User: The target is a DUF2019 domain-containing protein from Colwelliaceae.

Target sequence: MDDFIELADLHTATDYADKNSVKNANVVADKMSEIVNSLNSSTEVEKYLSLLTHPNAGSWVAFLLADLSTISKKQKDLCIKKVKSIADGDDVNSFGAQMWLSERGF

Starting antibody Fv, with heavy (H:) and light (L:) chains each numbered sequentially: VH: EVQLVESGGGLVQPGGSLRLSCAASGFTLSKYYIHWVRQAPGKGLEWVAEFLPNLGKTYYADSVKGRFTISADTSKNTAYLQMNSLRAEDTAVYYCAREKVSDYWWDYDRPFEYWGQGTLVTVSS VL: DIQMTQSPSSLSASVGDRVTITCRASQSFNLAVAWYQQKPGKAPKLLIYSNFNLQSGVPSRFSGSRSGTDFTLTISSLQPEDFATYYCQQSSRRLATFGQGTKVEIK

This is the structural model for those sequences.
Amino acid sequence: MDDFIELADLHTATDYADKNSVKNANVVADKMSEIVNSLNSSTEVEKYLSLLTHPNAGSWVAFLLADLSTISKKQKDLCIKKVKSIADGDDVNSFGAQMWLSERGF
Amino acid sequence: EVQLVESGGGLVQPGGSLRLSCAASGFTLSKYYIHWVRQAPGKGLEWVAEFLPNLGKTYYADSVKGRFTISADTSKNTAYLQMNSLRAEDTAVYYCAREKVSDYWWDYDRPFEYWGQGTLVTVSS
Amino acid sequence: DIQMTQSPSSLSASVGDRVTITCRASQSFNLAVAWYQQKPGKAPKLLIYSNFNLQSGVPSRFSGSRSGTDFTLTISSLQPEDFATYYCQQSSRRLATFGQGTKVEIK
Repeated sequence: MDDFIELADLHTATDYADKNSVKNANVVADKMSEIVNSLNSSTEVEKYLSLLTHPNAGSWVAFLLADLSTISKKQKDLCIKKVKSIADGDDVNSFGAQMWLSERGF
Repeated sequence: EVQLVESGGGLVQPGGSLRLSCAASGFTLSKYYIHWVRQAPGKGLEWVAEFLPNLGKTYYADSVKGRFTISADTSKNTAYLQMNSLRAEDTAVYYCAREKVSDYWWDYDRPFEYWGQGTLVTVSS
Repeated sequence: DIQMTQSPSSLSASVGDRVTITCRASQSFNLAVAWYQQKPGKAPKLLIYSNFNLQSGVPSRFSGSRSGTDFTLTISSLQPEDFATYYCQQSSRRLATFGQGTKVEIK
């Protein structure tokens, strides 16, 4: 779980003036997706849900867990609530959250 | 094939009203931000308004706020720009545009990939 | 709002020349820039998005770069079909804003 937080922090530090930094951001995003996709129990999912309030990891947890096929409805609703909060705000991720919700009909 | 077709432009007197249409094909309009961008004769591009129908999100440039209203009819896959209290400085070609879609939710970039051909609005006595 | 100041307003160049067009943003936080080409009587056409990325179907002589708040479009070897007006746009922050445009004329 500390590795996931570190990856989220690394992604936040992306230098968009540097093509190599941007490529690395995609690699970092893929690693976070791999971690979430390897979760195979509701107990492990619940541990990651505790990060929903984390400054950098919270958005990653919300988006990635919401698409996980093994997530419970209650857990998914928490993630969608976080995504809606981002979509209604003035966050750098507000546009992406709006598009994510619009595509899924939430 | 994604297409946008504007219509409804014409000659109107100052203080008048006009409604522009943006008919979309090749995608579900309600899922995406649709933008209006205008260009006065011989001048640059000016963003006017945007609307995401599925979430009801609307935003306007200060120059048109309170006078223009963007809307959509999802059953016709068409967006609209209602322009009221028109002024000479609203004279322009009006384009509708759709954003480029990203596969990544963290991608914050919203360039305009698809544009219609434009419709001319002339506000003159 | 983020203001985009584009320069030059016009330029003349010969076929084969390297052409550089610059936009300066009033702020730099989480900013991405797109570049558009517009020919007379036509809608704008997307060339570059997210500072560096070439839109599909756009020739590789077009490139984008960024240094701080300065964003640059480069045409490495100007062709006759590149006679057009070019616009930058900050495309990552609400509300979208365009530069004033650069008219490129062939000598």

Every structure and outcome here is a computed prediction, and none comes from an experiment.

The first step combines H:p.Trp105His and H:p.Arg110Asn, both in CDR-H3. H:Trp105 lies against the target's Ser59, Trp60, Phe63 and Asn93, and H:Arg110 against its Phe95. What happens?

Expert: The modelled interface deteriorates sharply. H:Asn110 still meets Phe95, but H:His105 retains only Phe63. The smaller ring may underfill this aromatic patch, though either replacement could be responsible.

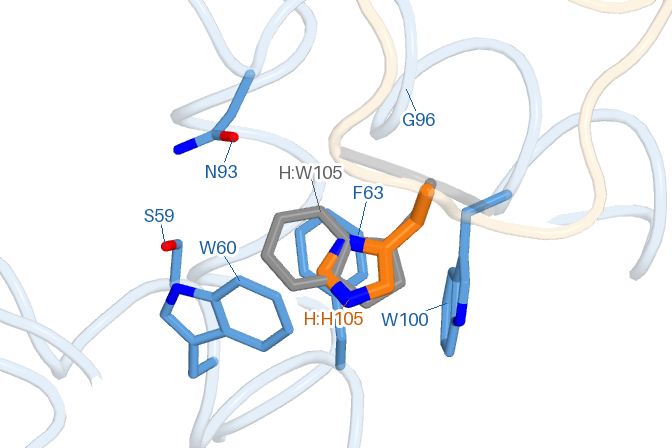
H:p.Trp105His near Ser59, Trp60, Phe63 and Asn93, with the old side chain gray, the new one orange and target residues blue. These views use one predicted model apiece and draw its polar contacts as dashes; only those that persist from model to model count as bonds in the text.

User: Next are H:p.Lys31Gly and L:p.Phe52Ile. The backbone of H:Lys31 hydrogen-bonds to Ser102, while L:Phe52, in CDR-L2, touches Tyr16, Ala17 and Lys19.

Expert: The pair scores below the parent, still the starting design. H:Gly31 gives up its hydrogen bond, H:Asn54 loses one to the Ser102 backbone, and L:Ile52 misses Tyr16. Both sites loosen, so the cost may be shared.

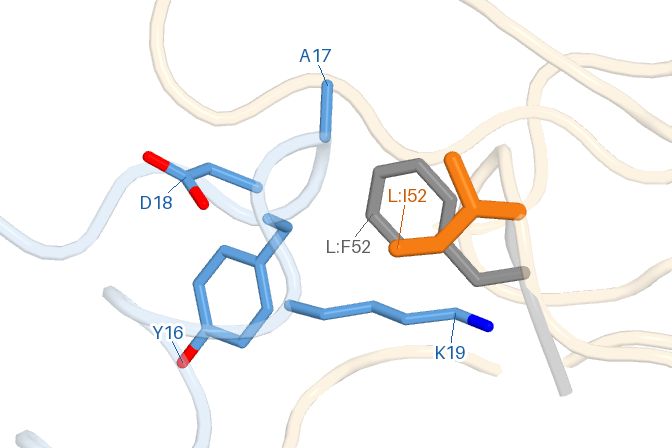
L:p.Phe52Ile beside Tyr16, Ala17, Asp18 and Lys19.

User: What about H:p.Leu55Val alone? This CDR-H2 leucine rests on Gln98, Leu101 and Ser102.

Expert: It is predicted to be severely damaging. Valine reaches only Gln98. It is just as nonpolar but a carbon shorter, which suggests that reach across this target helix matters.

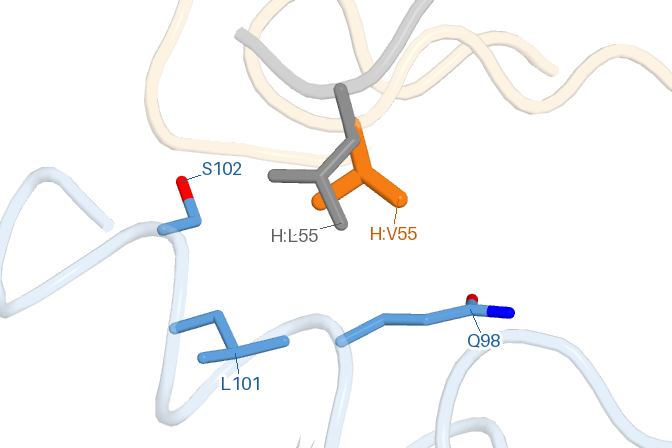
H:p.Leu55Val with Gln98, Leu101 and Ser102.

User: Take H:p.Tyr33Gln with L:p.Phe52Tyr. H:Tyr33, in CDR-H1, contacts Phe95 and hydrogen-bonds to Gln98, and L:Phe52 covers Tyr16, Ala17 and Lys19.

Expert: Together they score far below the parent. H:Gln33 only grazes the target, and L:Tyr52 shifts to Asp18 and Lys19. Losing the ring and hydrogen bond at H:33 is a plausible cause, but it is not isolated.

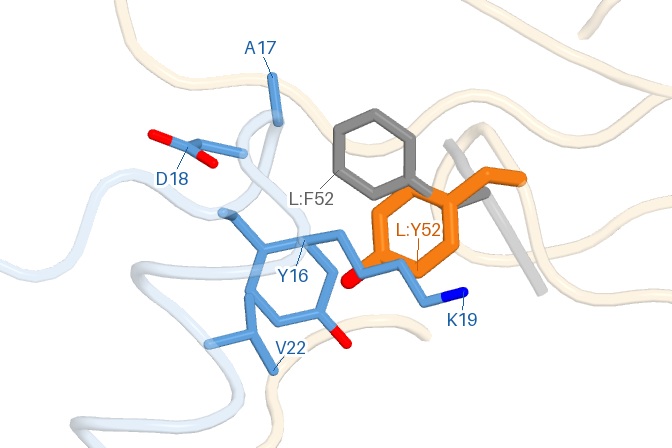
L:p.Phe52Tyr near Tyr16, Ala17, Asp18 and Lys19.

User: And H:p.Glu99Gln with L:p.Phe52His? H:Glu99, in CDR-H3, has no lasting target contact, while L:Phe52 lies along that same target loop.

Expert: The modelled interface deteriorates. H:Gln99 picks up Phe95, but L:His52 lets go of Tyr16. A smaller, more polar ring may cover the loop less well, although removing the glutamate's charge could also matter.

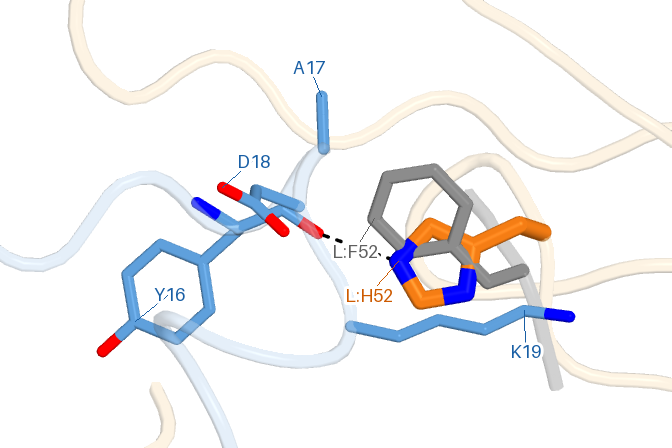
L:p.Phe52His against Tyr16, Ala17, Asp18 and Lys19.

User: How do H:p.Leu55Trp and L:p.Phe52Gly fare? The leucine spans Gln98, Leu101 and Ser102, and the phenylalanine Tyr16, Ala17 and Lys19.

Expert: They are predicted to be damaging. H:Trp55 extends to Ala87 and Asp88 but leaves Ser102, and the salt bridge from H:Lys57 to Asp88 disappears. L:Gly52 scarcely brushes Lys19. Crowding at one site and a gap at the other could both contribute.

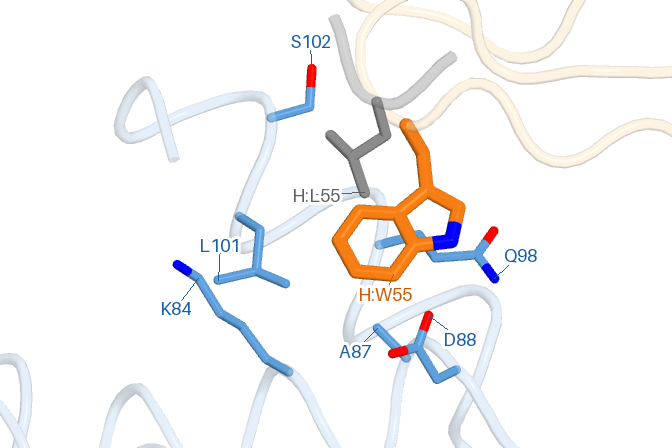
H:p.Leu55Trp among Ala87, Asp88, Gln98, Leu101 and Ser102.

User: What does H:p.Trp105Tyr do to the position facing Ser59, Trp60, Phe63 and Asn93?

Expert: The modelled interface improves, and this becomes the parent. H:Tyr105 keeps Phe63, now lies against Gly96, Trp100 and Glu103, and hydrogen-bonds to Glu103 and Arg104. Its neighbor H:Tyr104 also engages Asn26, Ala29 and Asp30. Tyrosine probably suits the site because it offers a ring to the aromatic residues and a hydroxyl to the charged ones.

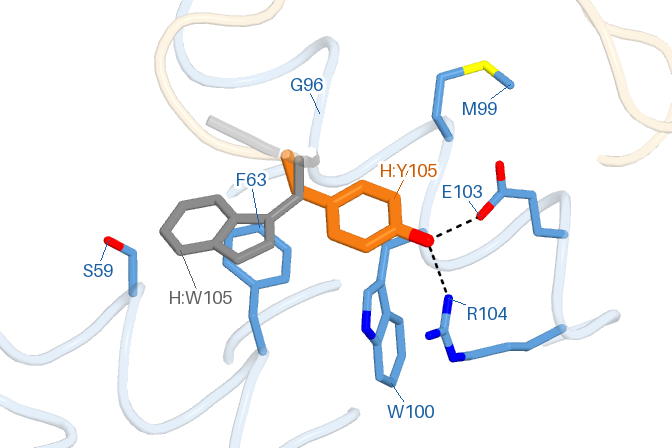
H:p.Trp105Tyr with Phe63, Gly96, Trp100, Glu103 and Arg104.

User: Next is L:p.Phe52Trp. In this parent, the phenylalanine touches Asp18 and Lys19.

Expert: It scores above the parent and is carried forward. Tryptophan holds both contacts and adds Val22. Its broader ring system likely bridges from the loop to nonpolar surface on the adjoining helix.

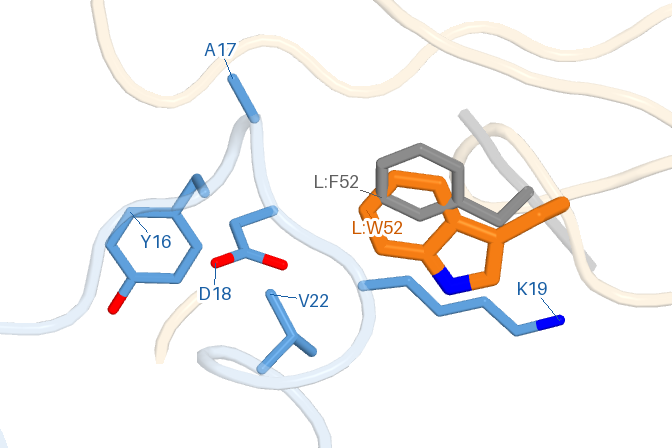
L:p.Phe52Trp beside Asp18, Lys19 and Val22.

User: Consider H:p.Asn54Tyr with H:p.Leu55Gly. H:Asn54 hydrogen-bonds to the side chain and backbone of Ser102, and H:Leu55 meets Gln98, Leu101 and Ser102.

Expert: This step is predicted to be damaging. H:Gly55 has no stable contact. H:Tyr54 takes over Gln98 and Leu101, reaches Ala87 and Phe106, and hydrogen-bonds to Asp88 and, through its backbone, Ser102. That spread apparently cannot replace the original pair, and glycine may also loosen the loop.

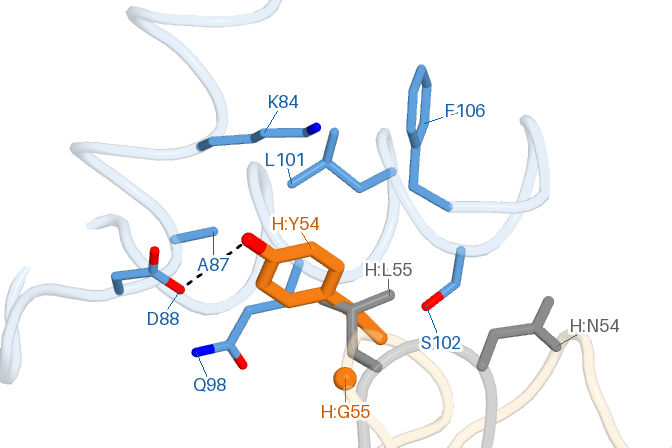
H:p.Asn54Tyr and H:p.Leu55Gly near Asp88, Gln98, Leu101 and Ser102, with the old binder overlaid on the new pose.

User: What about H:p.Trp106His with L:p.Ala32Tyr? H:Trp106 touches Ala29, Trp60 and Leu64, whereas L:Ala32, in CDR-L1, makes no regular contact.

Expert: The combination is predicted to be advantageous and becomes the parent. H:His106 hydrogen-bonds to Ser59 and Trp60 and nestles against Phe63 and Asn93, much where H:Trp105 once sat. L:Tyr32 reaches Tyr16, whose backbone gains a hydrogen bond from L:Asn51. A compact polar ring and a new aromatic contact may both help, but this step cannot divide the credit.

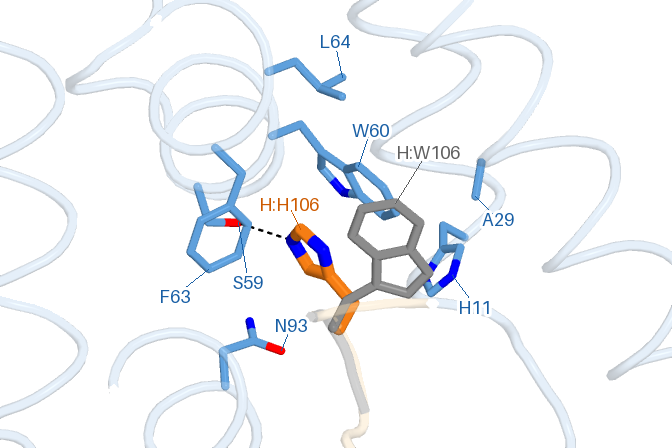
H:p.Trp106His among Ala29, Ser59, Trp60, Phe63 and Asn93.

User: And H:p.Lys31His, where the lysine's backbone bonds to Ser102?

Expert: It is predicted to be tolerated, scoring about level with the parent, which stays. Histidine makes the same hydrogen bond, as might be expected when the main chain supplies it.

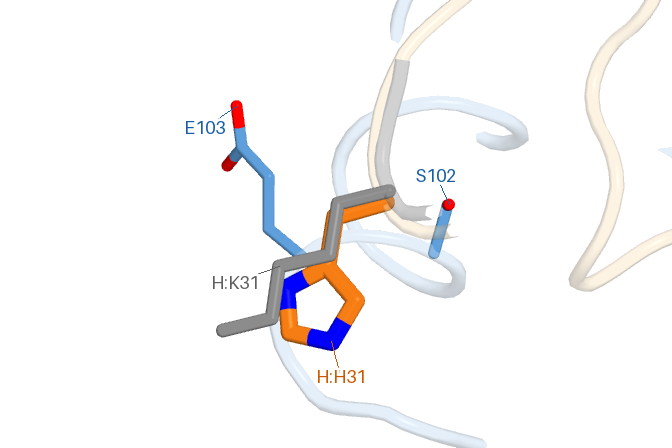
H:p.Lys31His next to Ser102 and Glu103.

User: H:Arg110 leans on Phe95. What follows from H:p.Arg110Ile?

Expert: The design scores below the parent. Isoleucine still touches Phe95, so the direct contacts explain little, though the framework residue L:Arg66 loses touch with Tyr16. Arginine's length or charge may suit the site.

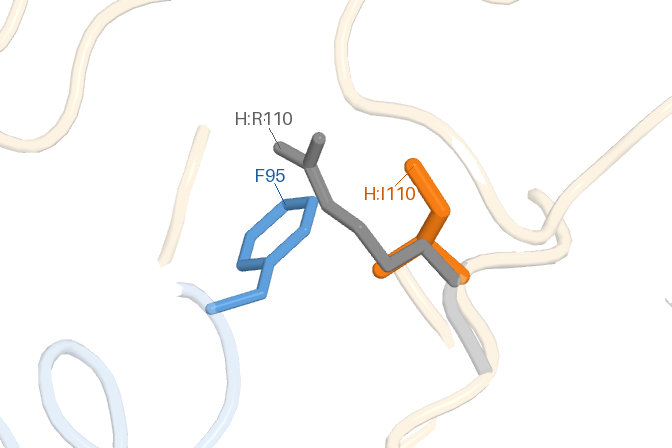
H:p.Arg110Ile facing Phe95.

User: Now H:p.Tyr33Lys comes with L:p.Tyr32Glu. H:Tyr33 hydrogen-bonds to Gln98, and L:Tyr32 sits against Tyr16.

Expert: The modelled interface deteriorates greatly. H:Lys33 preserves the bond to Gln98, but L:Glu32 hardly reaches Tyr16, and H:Asp107 loses its backbone bond to Asn93. Charged side chains seem poor substitutes for these rings, though their effects cannot be separated.

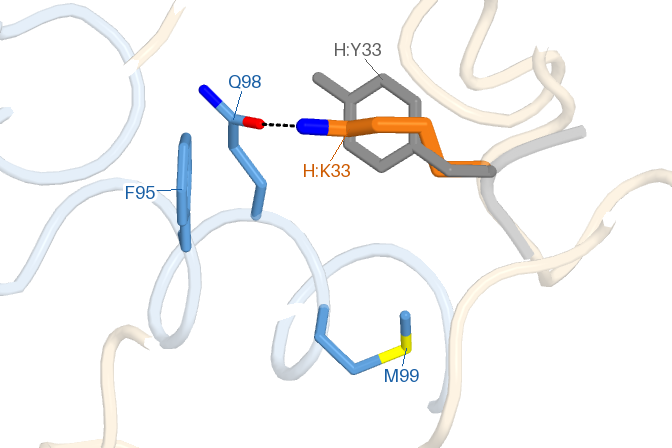
H:p.Tyr33Lys near Phe95, Gln98 and Met99.

User: How about H:p.Tyr33Thr with H:p.His106Tyr? The tyrosine bonds to Gln98, while the histidine bonds to Ser59 and Trp60 and touches Phe63 and Asn93.

Expert: They score below the parent. H:Thr33 falls out of contact. H:Tyr106 lies against His11, Ala29 and Trp60 and bonds to Asn26, abandoning histidine's hydrogen bonds. Threonine may be too short, and tyrosine too long for the histidine's niche.

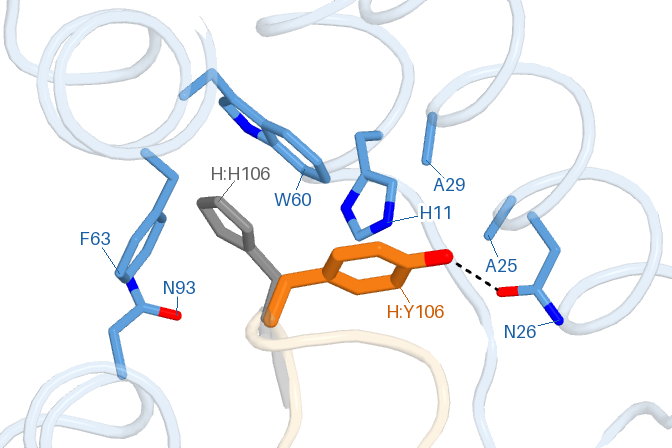
H:p.His106Tyr with His11, Asn26, Ala29, Trp60 and Phe63.

User: What does H:p.Tyr105Trp do in this parent? H:Tyr105 contacts Phe63, Gly96 and Trp100 and bonds to Glu103 and Arg104.

Expert: It is predicted to be highly damaging. Tryptophan settles against Ser59, Trp60, Phe63 and Gly96 without either hydrogen bond. H:His106 loses its bond to Ser59, and H:Tyr104 slips off Ala29 and Asp30. The bulkier ring probably competes with histidine for space.

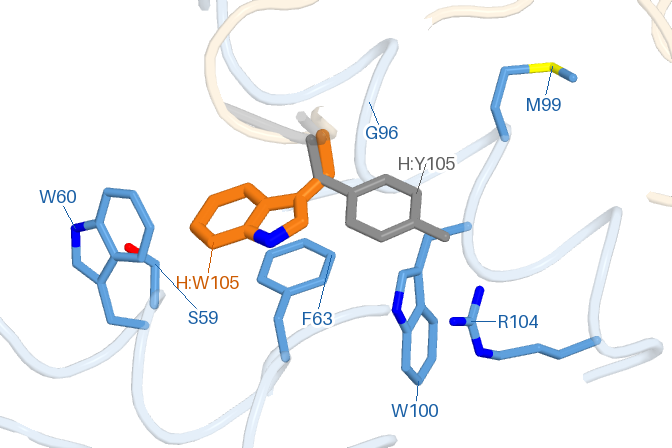
H:p.Tyr105Trp among Ser59, Trp60, Phe63, Trp100 and Arg104.

User: Next is H:p.Tyr104Glu. This CDR-H3 tyrosine lies along Asn26, Ala29 and Asp30, hydrogen-bonding to Asp30.

Expert: The modelled interface deteriorates. Glutamate finds no consistent partner. It lacks a ring to lay on the helix, and its negative charge is likely repelled by Asp30.

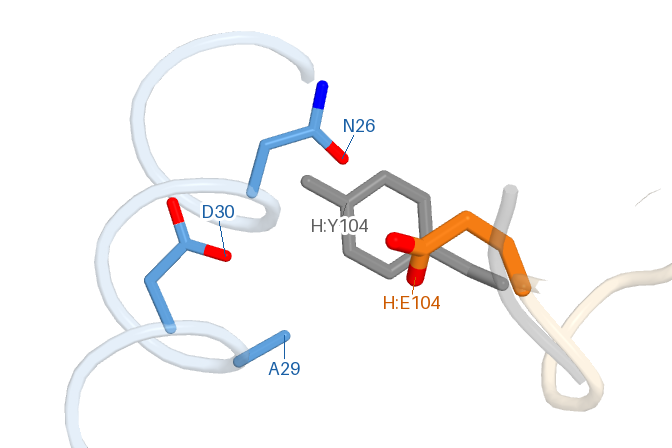
H:p.Tyr104Glu beside Asn26, Ala29 and Asp30.

User: And H:p.His106Tyr with L:p.Trp52Phe? H:His106 engages Ser59, Trp60, Phe63 and Asn93, and L:Trp52 now covers Ala17, Asp18, Lys19 and Val22.

Expert: The pair is predicted to be damaging. H:Tyr106 again turns toward His11, Asn26 and Ala29, and L:Phe52 falls short of Val22. That fits tryptophan's earlier advantage at L:52, so H:106 cannot take the blame alone.

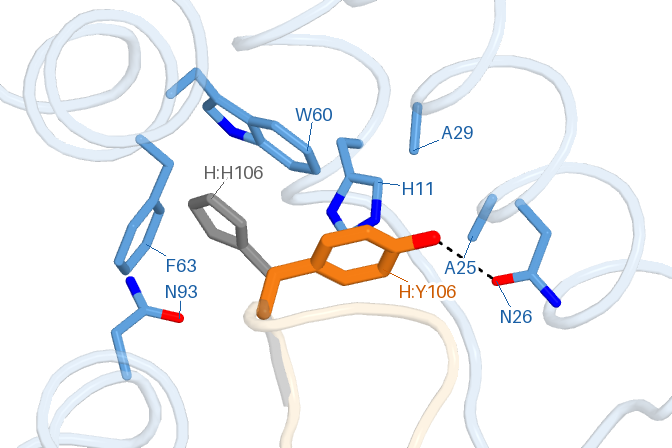
H:p.His106Tyr near His11, Asn26, Ala29, Trp60 and Asn93.

User: What about L:p.Tyr32Val, at the residue resting on Tyr16?

Expert: It scores far below the parent. Valine makes no dependable contact, and L:Arg66 also stops lying against Tyr16. This single replacement suggests that a nonpolar side chain is not enough without the ring's reach.

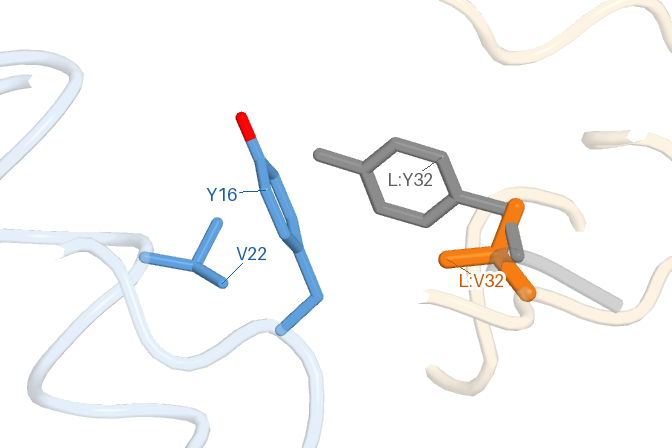
L:p.Tyr32Val with Tyr16 and Val22.

User: Which design comes out best overall?

Expert: The one carrying H:p.Trp105Tyr, H:p.Trp106His, L:p.Ala32Tyr and L:p.Phe52Trp, which scores far above the start and has a confidently predicted interface.

Its sequence is: VH: EVQLVESGGGLVQPGGSLRLSCAASGFTLSKYYIHWVRQAPGKGLEWVAEFLPNLGKTYYADSVKGRFTISADTSKNTAYLQMNSLRAEDTAVYYCAREKVSDYYHDYDRPFEYWGQGTLVTVSS VL: DIQMTQSPSSLSASVGDRVTITCRASQSFNLYVAWYQQKPGKAPKLLIYSNWNLQSGVPSRFSGSRSGTDFTLTISSLQPEDFATYYCQQSSRRLATFGQGTKVEIK

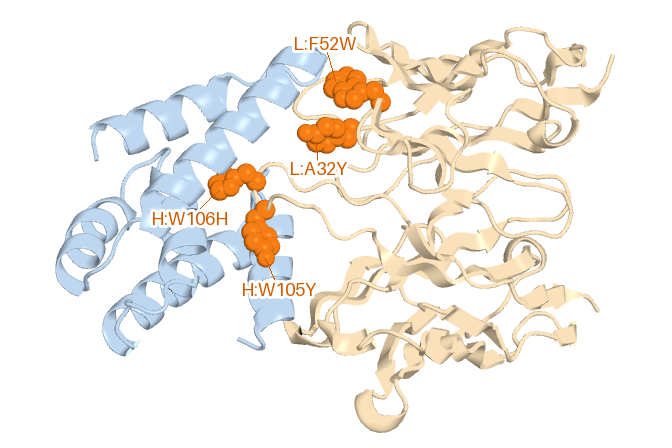
The whole final complex, with the target pale blue, the binder pale orange and side chains that differ from the start as orange spheres.

User: What does this target want from a binder?

Expert: In CDR-H3, the predictions favor rings that can also hydrogen-bond: tyrosine at H:104 facing Asp30, tyrosine at H:105 reaching past Phe63 to Glu103 and Arg104, and compact histidine at H:106 beside Ser59 and Trp60. The histidine's support comes only from paired replacements.

On the light chain, they favor large aromatics, with tyrosine at L:32 against Tyr16 and tryptophan at L:52 stretching to Val22. Along the target helix from Phe95 to Ser102, they favor keeping H:Leu55 and H:Arg110 and, less certainly, H:Tyr33 and H:Asn54. H:31 binds through its backbone in the models and accepts lysine or histidine.

They argue against shortening H:55 or L:32, placing an acid opposite Asp30, and crowding H:105 with tryptophan. Extra bulk appears useful only where it reaches new surface without displacing a neighbor's bonds.